A serine on a helix of Cas2, the CRISPR-associated endoribonuclease from Thermus, lay at the centre of the site approached by this nanobody. Every structure and effect on binding described here is a computer prediction, not a measurement.

Target: MAKRLYAVAYDIPDDTRRIKLANLLKSYGERVQLSVFECYLDEKLLEDLRARARRLLDLGQDALRIYPVAGRVEVLGVGPLPSPRELAVV

Starting nanobody: QVQLQESGGGLVQAGGSLRLSCAASGSTSDILNTGWYRQAPGKEREFVAGIKIGGKTDYADSVKGRFTISRDNAKNTVYLQMNSLKPEDTAVYYCAVRVDPGYGGGLSDESGYKYWGQGTQVTVSS

Numbering runs sequentially along each chain, not by an antibody scheme. That serine, the target's Ser27, initially met the binder's Leu32 and Asn33 in CDR1 and residues 52 to 54 in CDR2. The CDR1 backbone also hydrogen-bonded to the target's Arg52, while CDR3 reached its Asn23 and Leu24. Each variant carried swaps in the binder and was compared with the template, the best design up to that point.

## Variant 1: CDR2

Glutamine in place of both Lys52 and Gly54 was predicted to weaken binding greatly. No reliable pose emerged. Lys52 had hydrogen-bonded to the backbone of the target's Lys26, and Gly54's backbone to its Lys3 and Ser27. Glutamine may have crowded that close approach.

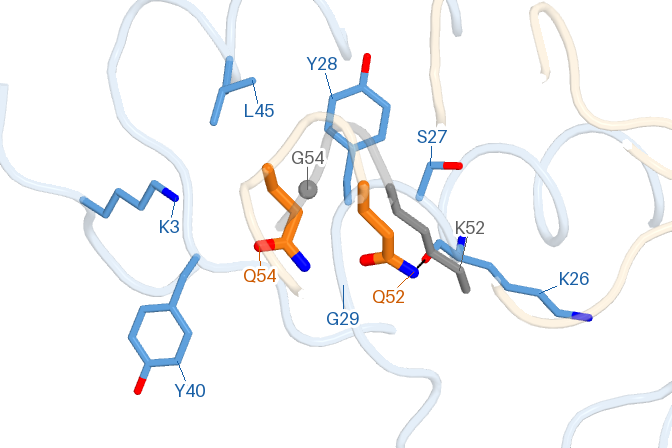
Glutamine in place of Lys52 and Gly54 near the target's Lys3, Lys26 and Ser27, with old side chains gray, new ones orange and target residues blue. These views use one predicted model apiece and draw its polar contacts as dashes; some don't hold up in repeat predictions, and the text doesn't count them.

## Variant 2: CDR1 and CDR3

All told, asparagine in place of Asp30, with lysine in place of Gly104, gave far weaker predicted binding. The complex could not be modelled with confidence. Asp30's backbone had bonded to the target's Arg52, and Gly104 had grazed its Asn23 and Lys26. Both swaps made the binder more positive, perhaps unhelpfully beside these basic residues.

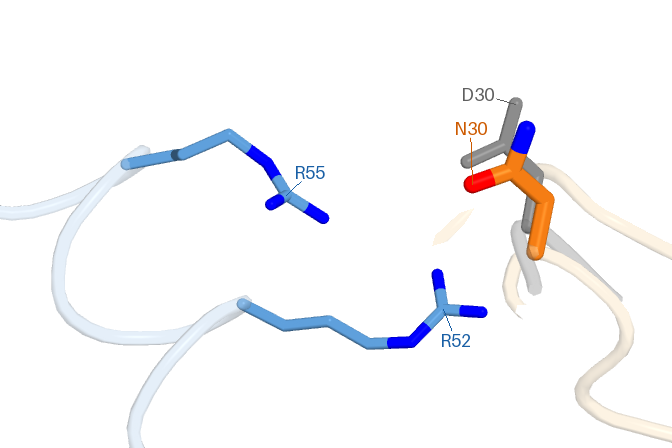
Asparagine in place of Asp30, beside the target's Arg52 and Arg55.

## Variant 3: CDR1 and CDR3

With arginine in place of Asp30, isoleucine in place of Leu32 and asparagine in place of Tyr103, the variant was computed to be a far worse binder. Its placement was uncertain. Leu32 had rested against the target's Leu24, Ser27 and Arg52, whereas Tyr103 had only brushed its Asn23. Altered packing or repulsion between arginines could have been responsible.

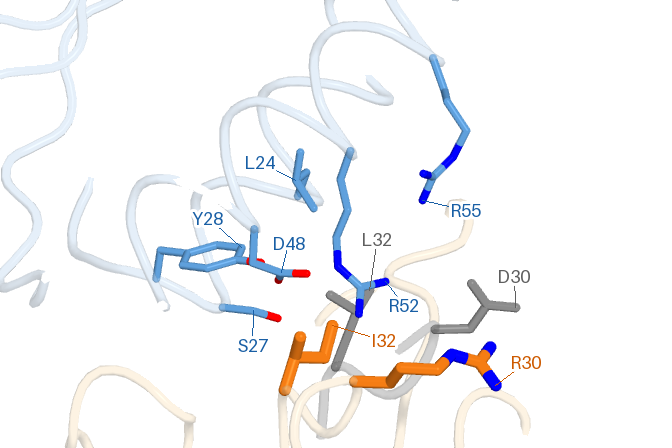
Isoleucine in place of Leu32 and arginine in place of Asp30, near the target's Leu24, Arg52 and Arg55.

## Variant 4: CDR1 and CDR2

Tyrosine in place of Leu32, with aspartate in place of Gly55, was expected to make the binder associate far less readily. No dependable pose was found. Gly55 had made no lasting contact, so an oversized ring at 32 was the simpler explanation, though losing glycine could also have strained CDR2.

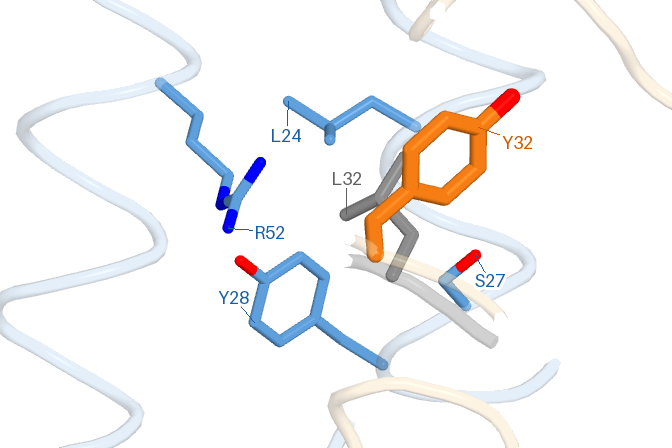
Tyrosine in place of Leu32, among the target's Leu24, Ser27, Tyr28 and Arg52.

## Variant 5: CDR1 and CDR3

Aspartate in place of Asn33, with lysine in place of Ser111, was predicted to strengthen binding. This became the template. Position 33 kept its hydrogen bond to the target's Ser27, plausibly firmer with a charged acceptor, while 111 stayed out of contact. The binder's Arg98 gained a bond to Ser27 and its Asp100 settled against the target's Arg52, although residues 30 and 31 lost their backbone bonds to that arginine. Neither swap was tested alone.

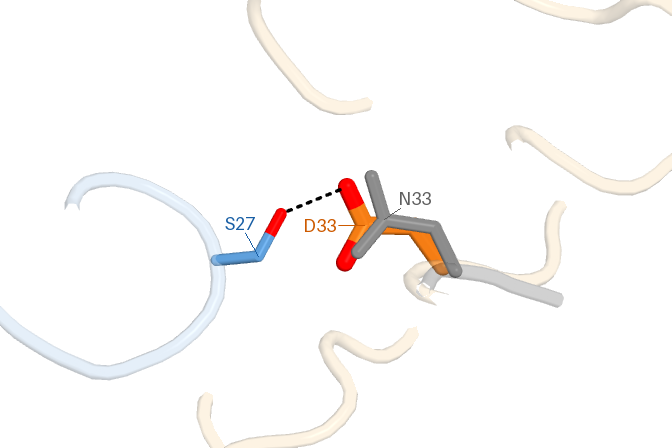
Aspartate in place of Asn33, beside the target's Ser27.

## Variant 6: CDR2

Glutamate in place of both Ile53 and Lys56 gave far weaker modelled binding. No convincing pose remained. Ile53 had covered the target's Ser27, Tyr28 and Leu45, and Lys56 had formed a salt bridge with its Glu30. The swaps presumably put charge on a greasy patch and turned attraction into repulsion.

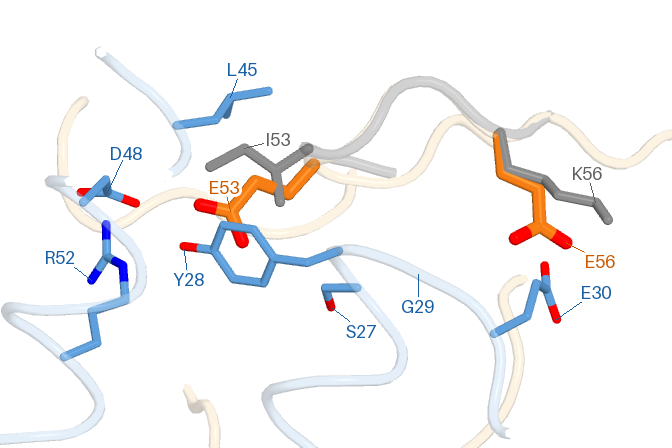
Glutamate in place of Ile53 and Lys56, overlaid on the template's pose near the target's Tyr28, Glu30 and Leu45.

## Variant 7: CDR1 and CDR2

With threonine in place of Asp33, tyrosine in place of Lys52 and serine in place of Lys56, the variant was a worse predicted binder. The pose shifted. Thr33 and Tyr52 still touched the target's Ser27, but the hydrogen bonds from these positions to Ser27 and the target's Lys26 backbone disappeared, as did the bridge to its Glu30. New CDR3 backbone bonds apparently could not compensate.

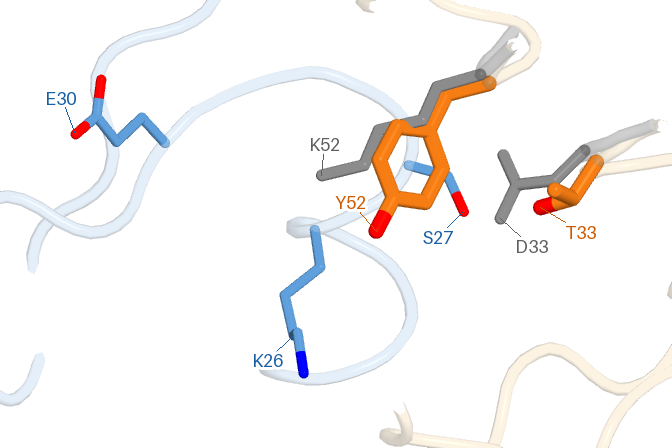
Tyrosine in place of Lys52 and threonine in place of Asp33, near the target's Lys26, Ser27 and Glu30.

## Variant 8: CDR2 and CDR3

Alanine in place of Gly54, with tyrosine in place of Arg98, was expected to make the binder associate more readily. Both swaps entered the template. Ala54 preserved the backbone bonds to the target's Lys3 and Ser27 and added packing against its Tyr28, suggesting that a methyl group filled spare room. Tyr98 gave up the bond to Ser27 and Asp100 left the target's Arg52, while the binder's Pro101 gained contacts with the target's Asn23 and Leu24.

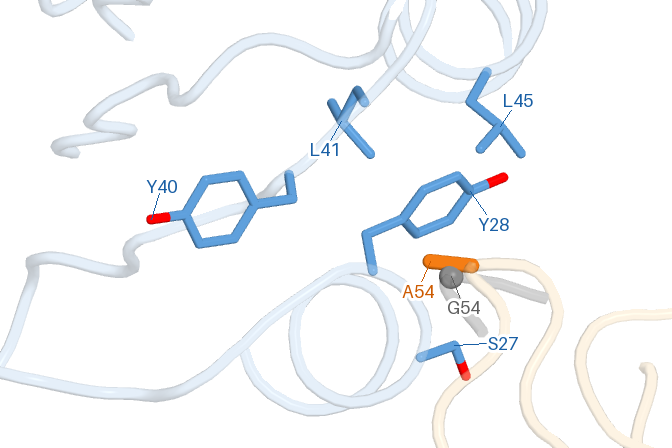
Alanine in place of Gly54, near the target's Ser27, Tyr28, Tyr40 and Leu45.

## Variant 9: CDR2 and CDR3

Serine in place of Lys52, with isoleucine in place of Pro101, was predicted to weaken binding sharply. Ser52 bonded to the backbone of the target's Ser27 instead of Lys26. Ile101 touched the target's Leu24 and Leu56 but lost proline's contacts with its Lys20 and Asn23. Proline's rigid ring may have been shaping CDR3.

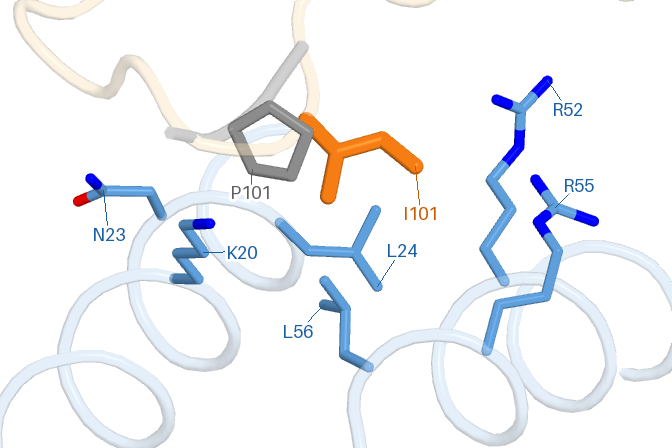
Isoleucine in place of Pro101, near the target's Lys20, Asn23, Leu24 and Leu56.

## Variant 10: all three loops

Lysine in place of Ser29, alanine in place of Lys52 and arginine in place of Tyr98 together gave stronger computed binding. All three were carried forward. Lys29 kept the backbone bond to the target's Arg52, and the restored Arg98 made no stable contact. Ala52 still lay against the target's Ser27 but gave up the bond to its Lys26 backbone. The binder's Lys56 now bonded to the backbone of both Lys26 and the target's Gly29, perhaps using the vacated space. Asp100 returned to Arg52 as Pro101 lost contacts.

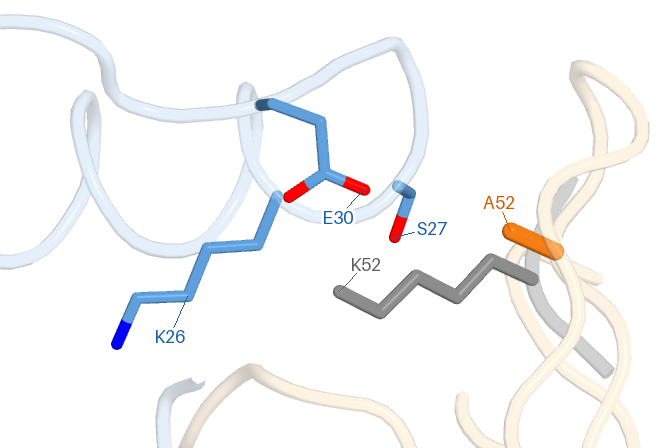
Alanine in place of Lys52, near the target's Lys26, Ser27 and Glu30.

## Variant 11: CDR3

With serine in place of Gly104 and phenylalanine in place of Gly106, the variant was modelled as a worse binder. Both glycines had only skimmed the target. Ser104 added hydrogen bonds to the target's Asn23 and Ser27, and Phe106 leaned on its Lys26. These gains did not explain the result; the loop may have needed glycine's backbone freedom.

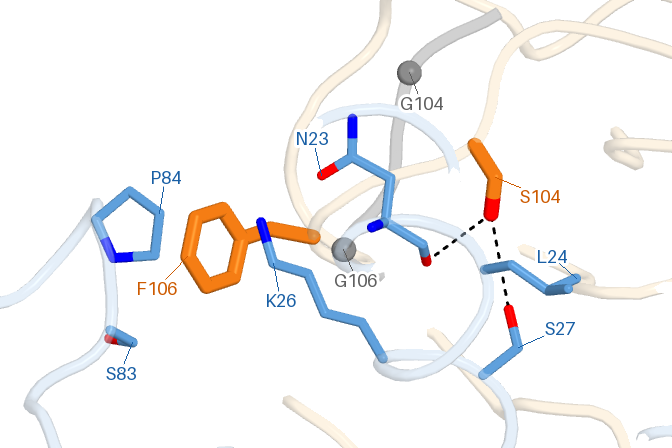
Serine in place of Gly104 and phenylalanine in place of Gly106, near the target's Asn23, Lys26 and Ser27.

## Variant 12: CDR2 and CDR3

Glycine in place of Ala54, with serine in place of Gly106, was expected to make the binder associate less readily. Position 54 kept its backbone bonds but lost contact with the target's Tyr28, while 106 still only grazed its Lys26. This supported a role for the methyl group, though Ser106 may have shared the cost.

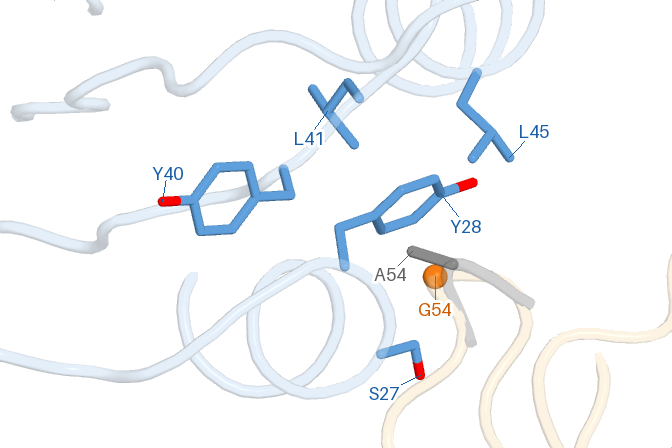
Glycine in place of Ala54, near the target's Ser27, Tyr28 and Leu45.

## Variant 13: CDR1 and CDR2

Isoleucine in place of Leu32, with valine in place of Ile53, was predicted to weaken binding greatly. Position 32 lost the target's Leu24 and Tyr28, keeping only its Arg52, and the shorter Val53 kept the target's Tyr28 but lost its Ser27. The binder's Lys56 also lost a hydrogen bond. Both swaps were conservative, so exact shape seemed to matter beyond hydrophobicity.

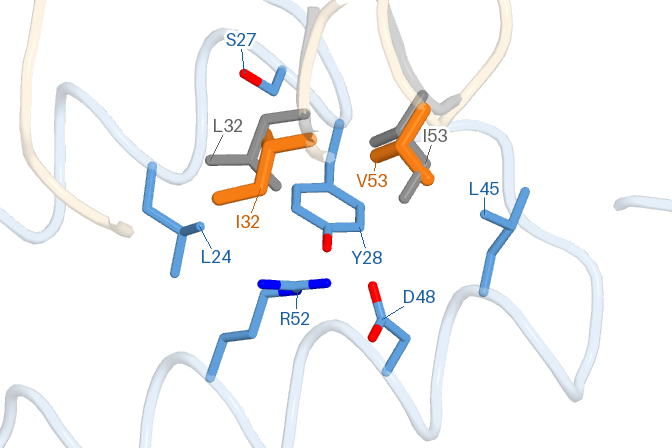
Isoleucine in place of Leu32 and valine in place of Ile53, near the target's Leu24, Ser27, Tyr28 and Arg52.

## Variant 14: CDR1 and CDR2

Tyrosine in place of both Asp30 and Asp58, with aspartate in place of Ala54, gave far weaker computed binding. Tyr30's backbone bonded to the target's Arg52, and Asp54 took over the salt bridge to its Arg85 from position 58. However, the pose moved and the binder's Lys56 lost both bonds to the target's backbone, which probably outweighed the gains.

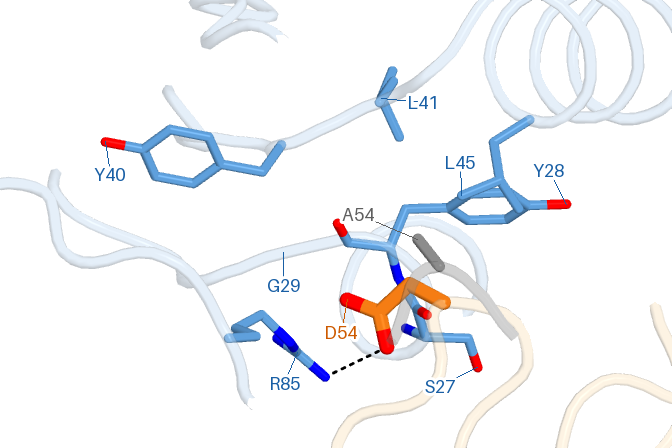
Aspartate in place of Ala54, near the target's Tyr28, Tyr40 and Arg85.

## Variant 15: CDR2

With methionine in place of Ala54 and histidine in place of Lys56, the variant was a worse predicted binder. The pose shifted, and Met54 merely reproduced alanine's contacts. His56 lost the bridge to the target's Glu30 and the bonds to its Lys26 and Gly29 backbone, presumably lacking lysine's reach and dependable charge.

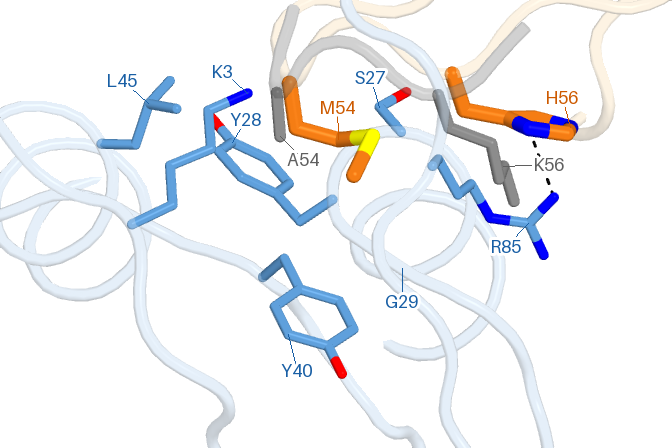
Methionine in place of Ala54 and histidine in place of Lys56, near the target's Tyr28, Gly29 and Arg85.

## Variant 16: CDR1 and CDR2

Serine in place of both Asp30 and Asp58 was expected to let the binder associate about as readily as before. The template was kept. Position 30 still only brushed the target's Arg52, and 58 lost the salt bridge to its Arg85, which therefore appeared dispensable.

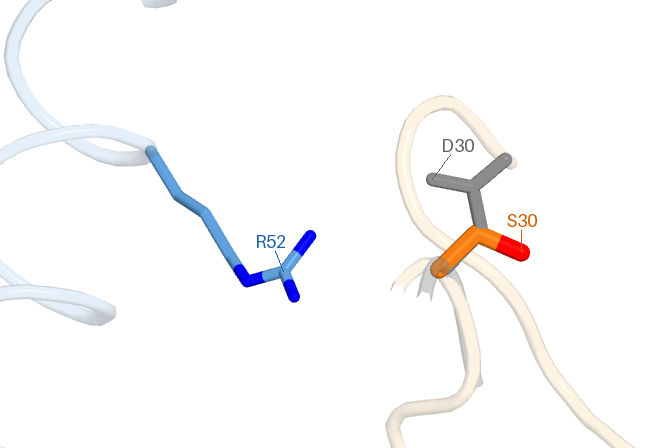
Serine in place of Asp30, beside the target's Arg52.

## Variant 17: CDR1 and CDR2

Methionine in place of Leu32, with arginine in place of both Asp33 and Ile53, was predicted to weaken binding severely. Met32 exchanged the target's Leu24 for its Ser27, and Arg33 kept the bond to that serine. Arg53 bridged to the target's Asp48 but sat near its Arg52, a likely repulsion. The pose shifted, and the binder's Lys56 lost both bonds to the target's backbone.

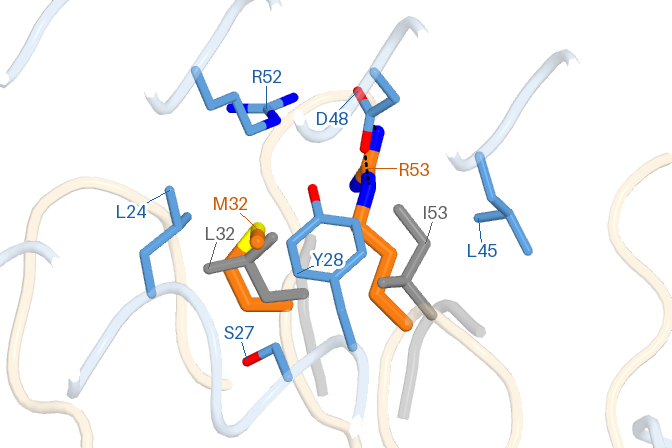
Arginine in place of Ile53 and methionine in place of Leu32, near the target's Tyr28, Asp48 and Arg52.

## What the predictions favored

Variant 10 was best overall, with a confidently modelled interface and far better predicted binding than the start. Its new residues were Lys29, Asp33, Ala52, Ala54 and Lys111.

Final nanobody: QVQLQESGGGLVQAGGSLRLSCAASGSTKDILDTGWYRQAPGKEREFVAGIAIAGKTDYADSVKGRFTISRDNAKNTVYLQMNSLKPEDTAVYYCAVRVDPGYGGGLSDEKGYKYWGQGTQVTVSS

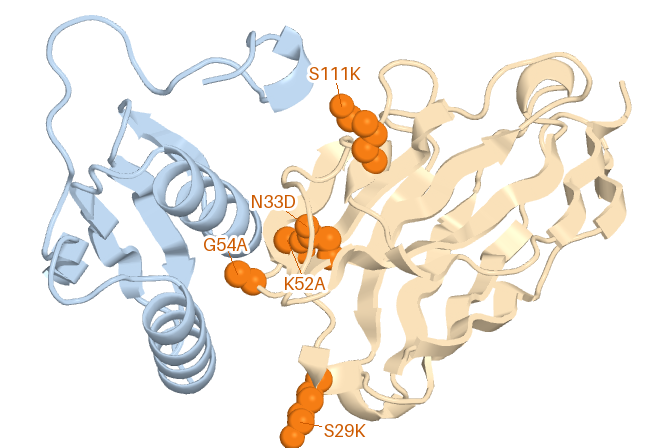
The final complex, with the target pale blue, the binder pale orange and side chains that differ from the start as orange spheres.

Swaps always came in groups, so these preferences are inferences. The predictions favored a close fit around the target's Ser27 and Tyr28: the binder's Leu32 and Ile53 for hydrophobic packing, Asp33 to accept the serine's hydrogen bond, and small alanines at 52 and 54. They favored a long, positive Lys56 reaching the target's Glu30 and neighboring backbone. The backbone of binder residue 29 held the target's Arg52, and Asp100 paired with both that arginine and the target's Arg55. Binder positions 30 and 58 tolerated serine.

The changes to avoid were reshaping Leu32 or Ile53, going beyond alanine at 54, and replacing Lys56, Pro101 or the glycines at 104 and 106. New salt bridges were not favored when they came with a shifted pose that cost Lys56 its hydrogen bonds.